The target is a DUF309 domain-containing protein from Cyanophyceae, possibly a single domain of it: MPQEFWRGIEEFNREEFYACHDTLEAIWMEAGEPQRSFYQGILQISVGLYHLSDRNWRGAVVLLGEGISKLAYYQPDYLEIDIENLLGQTSQLLKALQEAGPEKITDFSDGKIEKPKIVRIDD

The starting design is a 69-residue minibinder: GHEELLKEVKEALEEIENSSLSKEEKIKKIKELGKLIKKIAKEYGFTPQEIFEFFYLFWKFFDLVDEQQ

Modelled complex:
């Protein structure tokens, strides 16, 4: 995997979701399948988490859901990424968002919840 | 501003999707449009929210074209 990919993953894990999008989007734009859909799934989760921080309940729910659907194909792991773990965390968050509804979006403000982290699998 | 560009991009993507071009040619045109929009967004300093509106369209249309025979 290129060095820029791992920089994008580090940005994701630092909750720098716009930066993560900017970094991985450049890779996604030049990719072909099967890797393009993998990058797209990660991008969609990152943008969903950006929307969450922006208190955009609908944007978060839509993008997290689409990202989960896109990455499901790559379980349990792909390109040294623990996909099953990421989807478990993300699905748990999505379920909580859907149960709370848009009126309770502030319950998900920074510092109130654990956001998904991407775990790298050492060979 | 960005709203007019977003509308023009959506119309261009619809035209590409509905064209008689091959799947590979449609993907190539969508990528070229994406590169153009990325350049414009950087030059004009679009906000993250504005940029995400464009990329949501690109993701949707890639999926639609990938589903074609």
């Amino acid at each position: 995997m290129p060095q820029e990919f791992w920089r994008g993953i580090e940005e994701f894990n630092r909750e720098e979701f716009y930066a993560c999008h900017d970094t991985l989007e450049a890779i996604w734009m030049e990719a072909g399948e099967p890797q393009r859909s993998f990058y797209q799934g990660i991008l969609q989760i990152s943008v969903g988490l950006y929307h969450l921080s922006d208190r955009n309940w609908r944007g978060a729910v839509v993008l997290l859901g689409e990202g989960i659907s896109k990455l499901a194909y790559y379980q349990p792991d792909y390109l040294e990424i623990d996909i099953e773990n990421l989807l478990g965390q993300t699905s748990q968050l999505l379920k909580a968002l859907q149960e709370a509804g848009p009126e309770k979006i502030t319950d998900f403000s920074d510092g109130k919840i654990e956001k998904p982290k991407i775990v790298r699998i050492d060979d | 501003g960005h709203e007019e560009l977003l509308k023009e991009v959506k119309e261009a993507l619809e035209e590409i999707e509905n064209s008689s071009l091959s799947k590979e040619e449609k993907i190539k045109k969508i990528k070229e449009l994406g590169k153009l929009i990325k350049k414009i967004a950087k030059e004009y300093g679009f906000t993250p929210q504005e940029i995400f509106e464009f990329f949501y369209l690109f993701w949707k249309f890639f999926d639609l074209v990938d589903e074609q025979q």

The site is mostly helical. Binder helix 3 lays Phe52, Phe55, Tyr56, Trp59 and Phe62 across a target surface that includes Tyr18, His21, Trp28, Val47, Tyr50 and Leu63, and binder Asp63 pairs with target Lys70. From helix 2, binder Lys31, Lys35 and Lys38 reach the target's acidic stretch from Glu25 to Ala31.

All structures and binding outcomes here are computational estimates, and none has been measured. Each mutant is built on the baseline, meaning the best design so far, and compared with it.

## Mutant 1: G34Y and K35N

Where G34Y and K35N are made, the binder's predicted affinity slips. Tyr34 fills the space beside target Met29 and hydrogen-bonds to target Glu25, but Asn35 gives up the lysine's packing on Met29 and its salt bridge to target Glu30. Binder Lys31 also loses its hydrogen bond to the target's Ala31 backbone. Either substitution could be responsible.

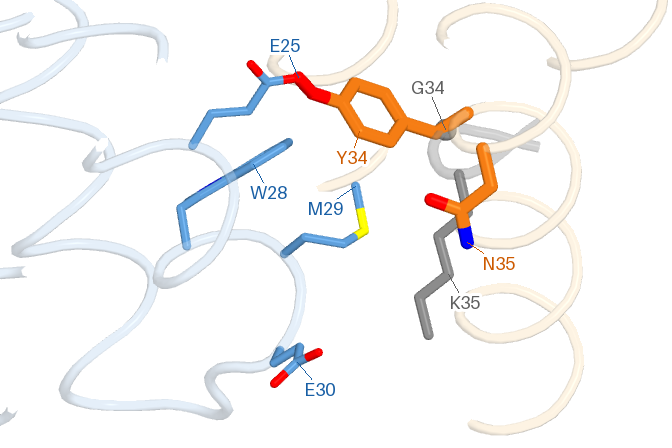
G34Y and K35N near target Glu25, Met29 and Glu30, with old side chains gray, new ones orange and target residues blue. Throughout, dashed lines are the polar contacts of just the one model drawn; a bond that most other predictions lack is treated as absent in the text.

## Mutant 2: K60L and D63N

In the K60L and D63N variant, modelled recognition of the target is far poorer than in the baseline. Binder position 60 has no stable contact as either residue. Asn63 is close to aspartate in size but uncharged, and the salt bridge to target Lys70 disappears. That is the likelier cause, though the pair does not isolate it.

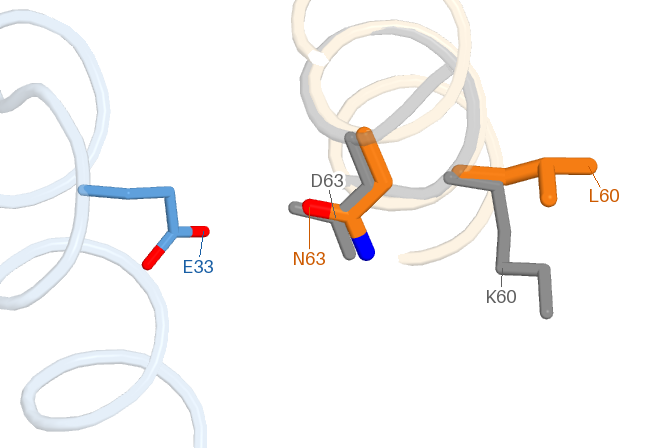
D63N and K60L with target Glu33, the old binder superimposed on the new pose.

## Mutant 3: F58L

F58L is predicted to preserve affinity for the target. Both side chains only graze target Trp28, so an aromatic ring appears unnecessary at this helix 3 position. The baseline keeps Phe58.

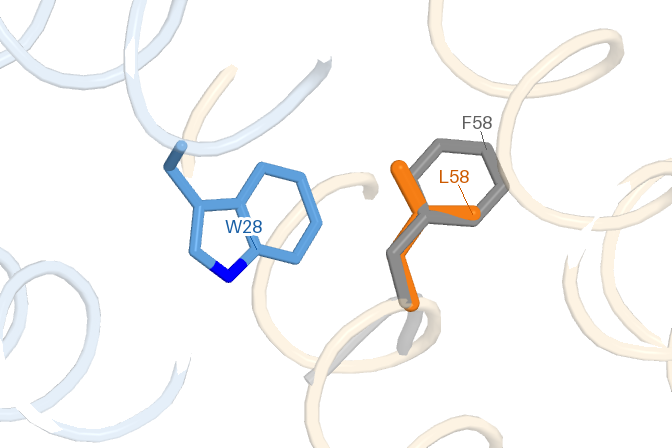
F58L beside target Trp28.

## Mutant 4: Q49F

With Q49F, computed affinity falls. Binder Gln49, near the start of helix 3, hydrogen-bonds to target Tyr50 and lies against it. Phenylalanine cannot make that bond and settles on target His51 and Asp54 instead, polar neighbours that probably suit an amide better.

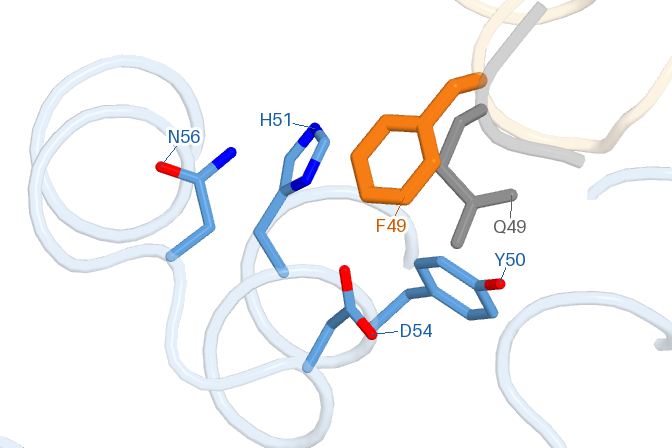
Q49F among target Tyr50, His51 and Asp54.

## Mutant 5: I27R and F52P

The I27R and F52P variant is expected to recognise the target far less well, and it cannot be placed on the site reliably. Binder Ile27 has no lasting target contact, whereas Phe52 nestles among target Tyr18, His21, Val47 and Tyr50. Proline removes that ring and tends to distort helices, making it the main suspect, although Arg27 may contribute.

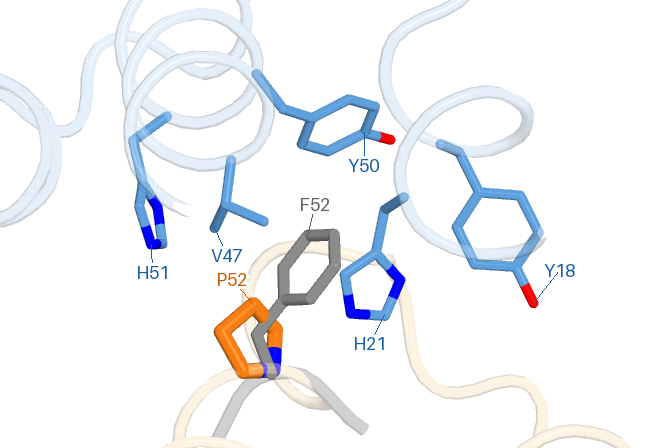
F52P with target Tyr18, His21, Val47 and Tyr50.

## Mutant 6: I27F and F62Y

Together, I27F and F62Y are predicted to enhance affinity. Binder Phe27 stays clear of the target, and Tyr62 rests on target Trp28 and Arg36 as the phenylalanine did. Next door, binder Asp63 gains a salt bridge to Arg36, while Gln49 and Phe55 shed some packing. The extra charge pair may explain the gain, but neither substitution can be credited alone. Both enter the baseline.

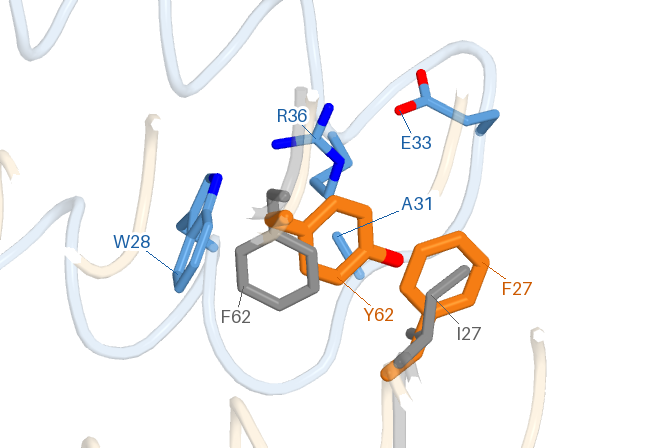
F62Y and I27F with target Trp28, Glu33 and Arg36.

## Mutant 7: D63W

Where D63W is made, predicted affinity drops sharply. In the current baseline, binder Asp63 bridges target Arg36 and Lys70 and hydrogen-bonds to target Gln40. Tryptophan holds none of these contacts. This single substitution supports the reading of mutant 2, that this basic patch favors a small, negatively charged partner.

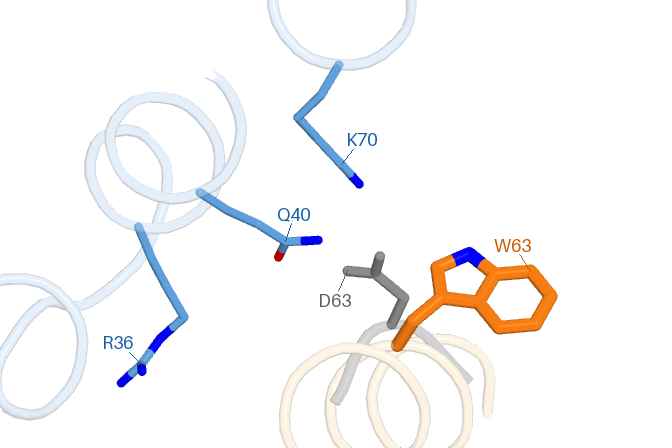
D63W with target Arg36, Gln40 and Lys70.

## Mutant 8: K31Y and K35H

In the K31Y and K35H variant, computed recognition is poorer than in the baseline. Binder Lys31 lies on target Met29 and bonds to the target's Ala31 backbone, whereas Tyr31 turns to target Trp28 and Arg36, hydrogen-bonding to the latter. His35 retains Met29 but loses target Glu30. The new contacts apparently do not make up for removing two positive charges beside an acidic stretch.

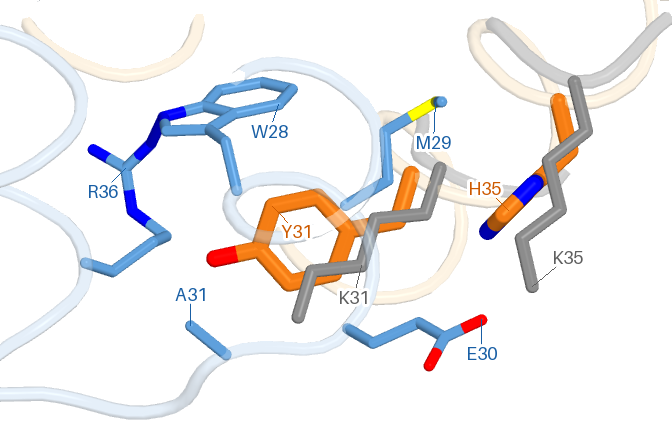
K31Y and K35H near target Trp28, Met29, Glu30, Ala31 and Arg36.

## Mutant 9: K31H and D63W

K31H with D63W is predicted to reduce affinity greatly. Binder His31 keeps target Met29 and trades the backbone bond for one to target Glu30, which loses its salt bridge to binder Lys35. Trp63 merely brushes target Lys70. Since D63W is very costly alone, this mutant says little about His31.

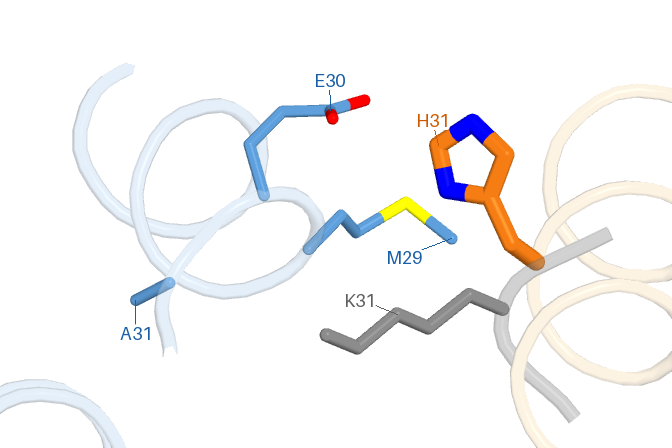
K31H beside target Met29, Glu30 and Ala31.

## Mutant 10: G34Y

With G34Y alone, modelled affinity declines. The ring covers target Glu25 and Met29, where glycine makes almost no contact. However, binder Lys31 loses its backbone bond, Lys35 leaves Met29 and Ile51 leaves target Tyr18, as in mutant 1. Although binder Phe55 and Trp59 gain packing, bulk at position 34 seems to displace more useful contacts than it adds.

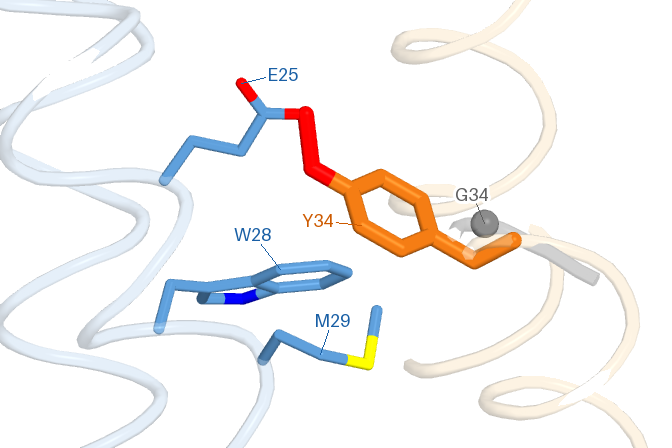
G34Y against target Glu25, Trp28 and Met29.

## Mutant 11: F55Y and D63P

The F55Y and D63P variant shows far poorer predicted recognition, with no dependable bound arrangement. Tyr55 adds a hydroxyl to a ring that sits on target Glu25 and Met29. Pro63 removes the acid facing target Arg36 and Lys70 and may kink helix 3. Earlier results at binder position 63 point to the proline, leaving the effect of Tyr55 unresolved.

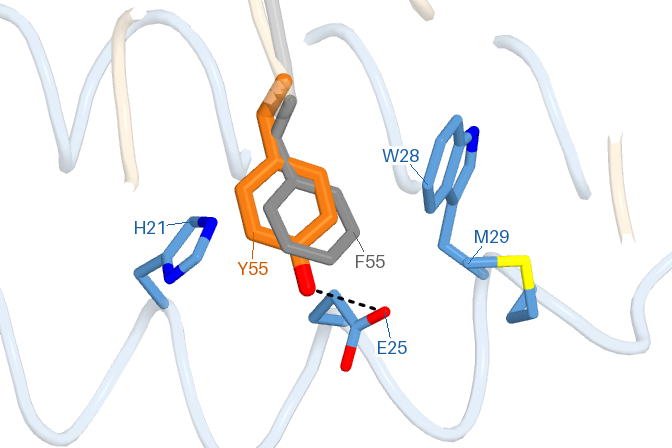
F55Y with target His21, Glu25, Trp28 and Met29.

## Mutant 12: I51V

I51V is predicted to enhance affinity over the baseline. Valine is one carbon smaller and still packs against target Tyr18. Elsewhere, binder Lys38 gains a hydrogen bond to the target's Asp22 backbone, Phe55 regains target His21, and Trp59 hydrogen-bonds to target Glu25. The trim may let the helices seat more snugly. Val51 is carried forward.

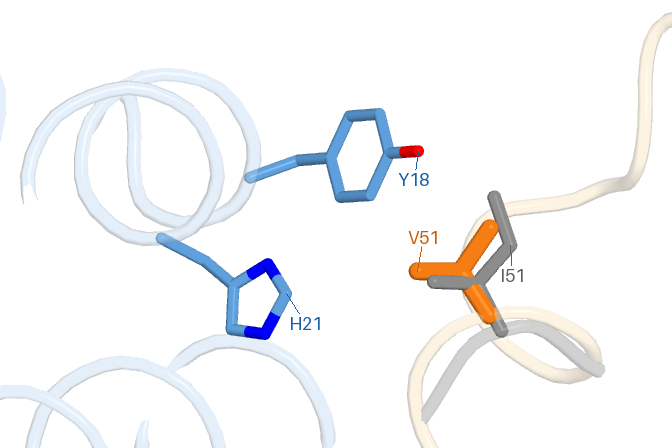
I51V beside target Tyr18 and His21.

## Mutant 13: V51A

Where V51A is made, computed affinity falls steeply. Alanine hardly reaches target Tyr18, and binder Trp59 loses its packing on target Glu25. Position 51 thus appears to have a preferred size, with valine long enough to support Tyr18 and less crowded than isoleucine.

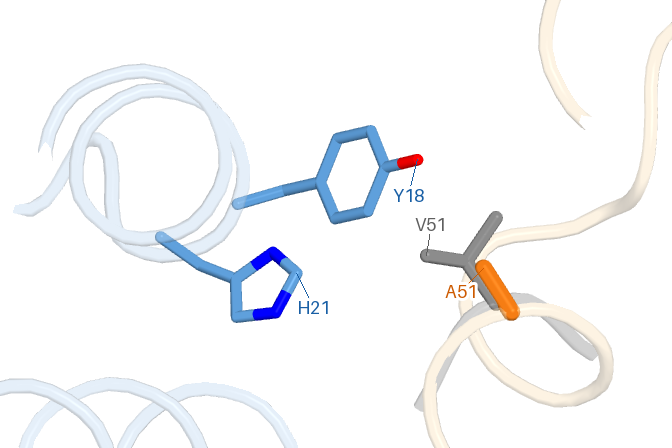
V51A beside target Tyr18 and His21.

## Mutant 14: F58Y

In the F58Y variant, modelled recognition is far poorer than in the baseline. Tyr58 only skims target Trp28, like phenylalanine and leucine, so its own contacts do not explain the drop. Binder Lys31, Lys38 and Trp59 each lose a hydrogen bond to the target, perhaps because the added hydroxyl disturbs packing within the binder.

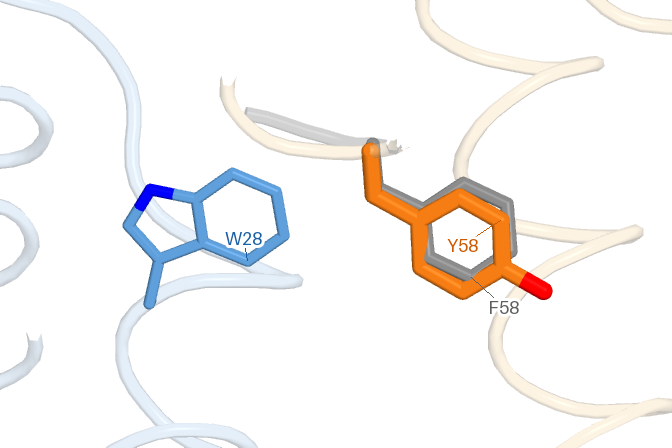
F58Y beside target Trp28.

## Mutant 15: K35Y

K35Y is predicted to leave affinity about unchanged. Tyr35 still lies on target Met29 and replaces the salt bridge to target Glu30 with a hydrogen bond. Binder Lys31 switches from the target's Ala31 backbone to a salt bridge with Glu30, which may compensate. Position 35 evidently need not be charged, but the baseline retains Lys35.

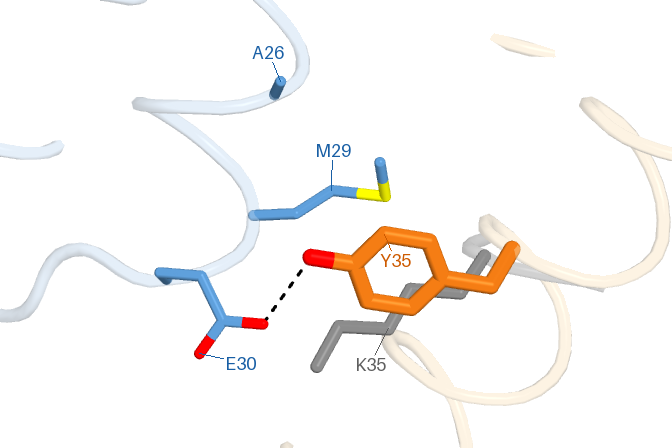
K35Y near target Ala26, Met29 and Glu30.

## Mutant 16: K38R and Y62M

With K38R and Y62M, predicted affinity holds about level. Arg38 keeps the lysine's salt bridge and backbone bond to target Asp22 and adds packing on target Glu25 and Met29. Met62 covers target Trp28 and Arg36 as tyrosine does. Binder Trp59 loses Glu25 and Asp63 loses Arg36, so gains and losses may cancel. Neither substitution is kept.

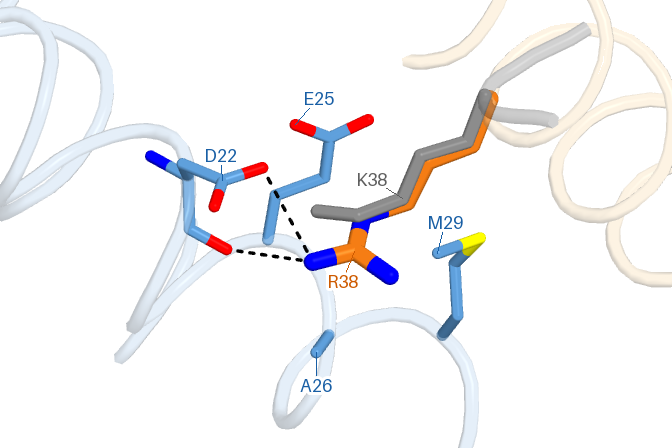
K38R near target Asp22, Glu25 and Met29.

## Mutant 17: G34M and Y56R

The G34M and Y56R variant has poorer computed recognition than the baseline. Binder Arg56 stays on target Leu63 and turns the tyrosine's hydrogen bond to target Glu66 into a salt bridge. Met34 reaches target Trp28 and Met29, while binder Lys31 and Lys38 lose their bonds to the target backbone. This echoes the crowding inferred for Tyr34, though Arg56 may share the cost.

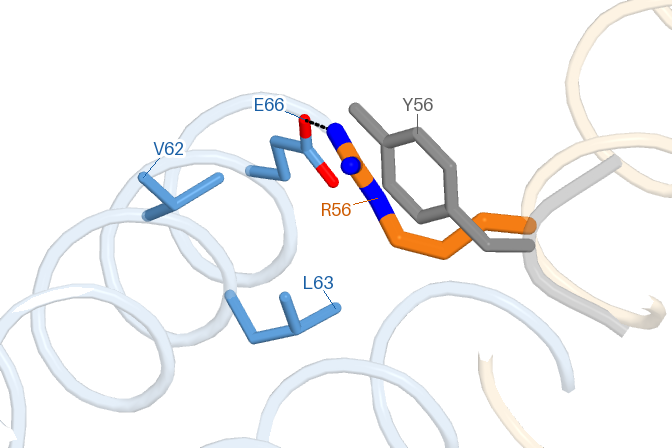
Y56R with target Val62, Leu63 and Glu66.

## Mutant 18: F55Y and Y62G

F55Y with Y62G is predicted to reduce affinity. Tyr55 keeps target His21, Glu25 and Met29 and adds a hydrogen bond to Glu25. Gly62 abandons target Trp28 and Arg36, which binder Phe58 and Phe27 now touch, and the helix 2 lysines lose several contacts. Glycine also favors helices poorly, so it is the more plausible cause, although the two are not separated.

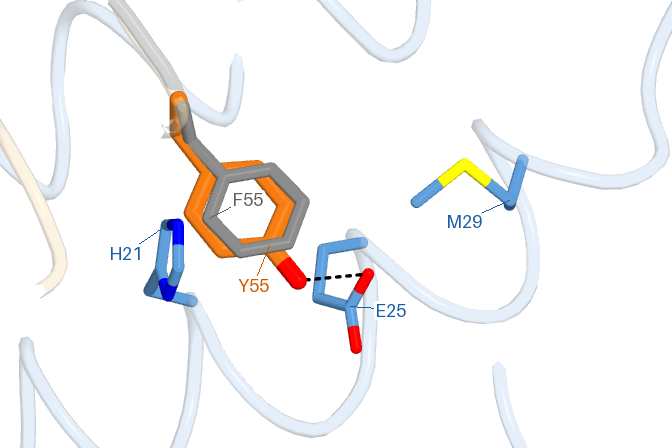
F55Y with target His21, Glu25 and Met29.

## What the target favors

The best design overall is mutant 12, which carries I27F, I51V and F62Y. Its interface is modelled with confidence, and it is predicted to bind better than the starting design.

Final sequence: GHEELLKEVKEALEEIENSSLSKEEKFKKIKELGKLIKKIAKEYGFTPQEVFEFFYLFWKFYDLVDEQQ

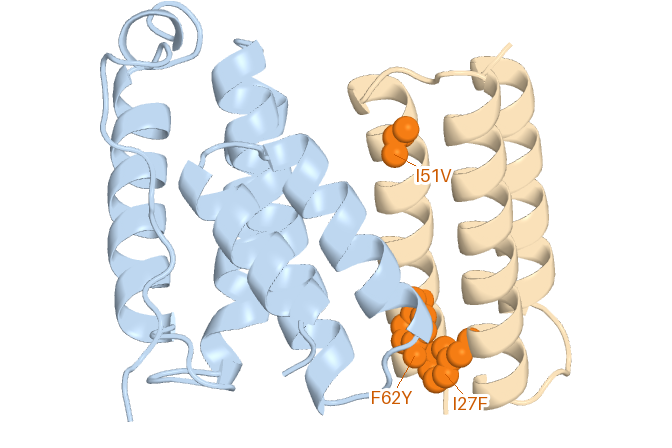
The final complex, with the target pale blue, the binder pale orange and side chains that differ from the start as orange spheres.

The predictions favor an aromatic face on binder helix 3. Phe52 sits among target Tyr18, His21, Val47 and Tyr50, Phe55 covers target His21, Glu25 and Met29, and Tyr56 meets target Leu63 and Glu66. Trp59 contacts a broad patch around target Trp28, Leu43 and Gln44, though it is never varied.

Around that face, the clearest preferences are aspartate at binder position 63, facing target Arg36, Gln40 and Lys70, and valine at 51, against target Tyr18. Position 49 does better with glutamine than phenylalanine. Position 62 appears to need a sizeable side chain over target Trp28 and Arg36, with tyrosine or, alongside Arg38, methionine serving.

On helix 2, the models favor long side chains that can bond to the target's acidic stretch: lysine at 31, lysine or tyrosine at 35, and lysine or possibly arginine at 38. Glycine is the preferred residue among those tried at 34.

The predictions argue against losing the charge at binder position 63, shrinking 51 to alanine, adding bulk at 34, or placing tyrosine at 58, where phenylalanine and leucine both serve. Proline or glycine on the contact face of helix 3 also looks unfavorable, although each appears only alongside another substitution.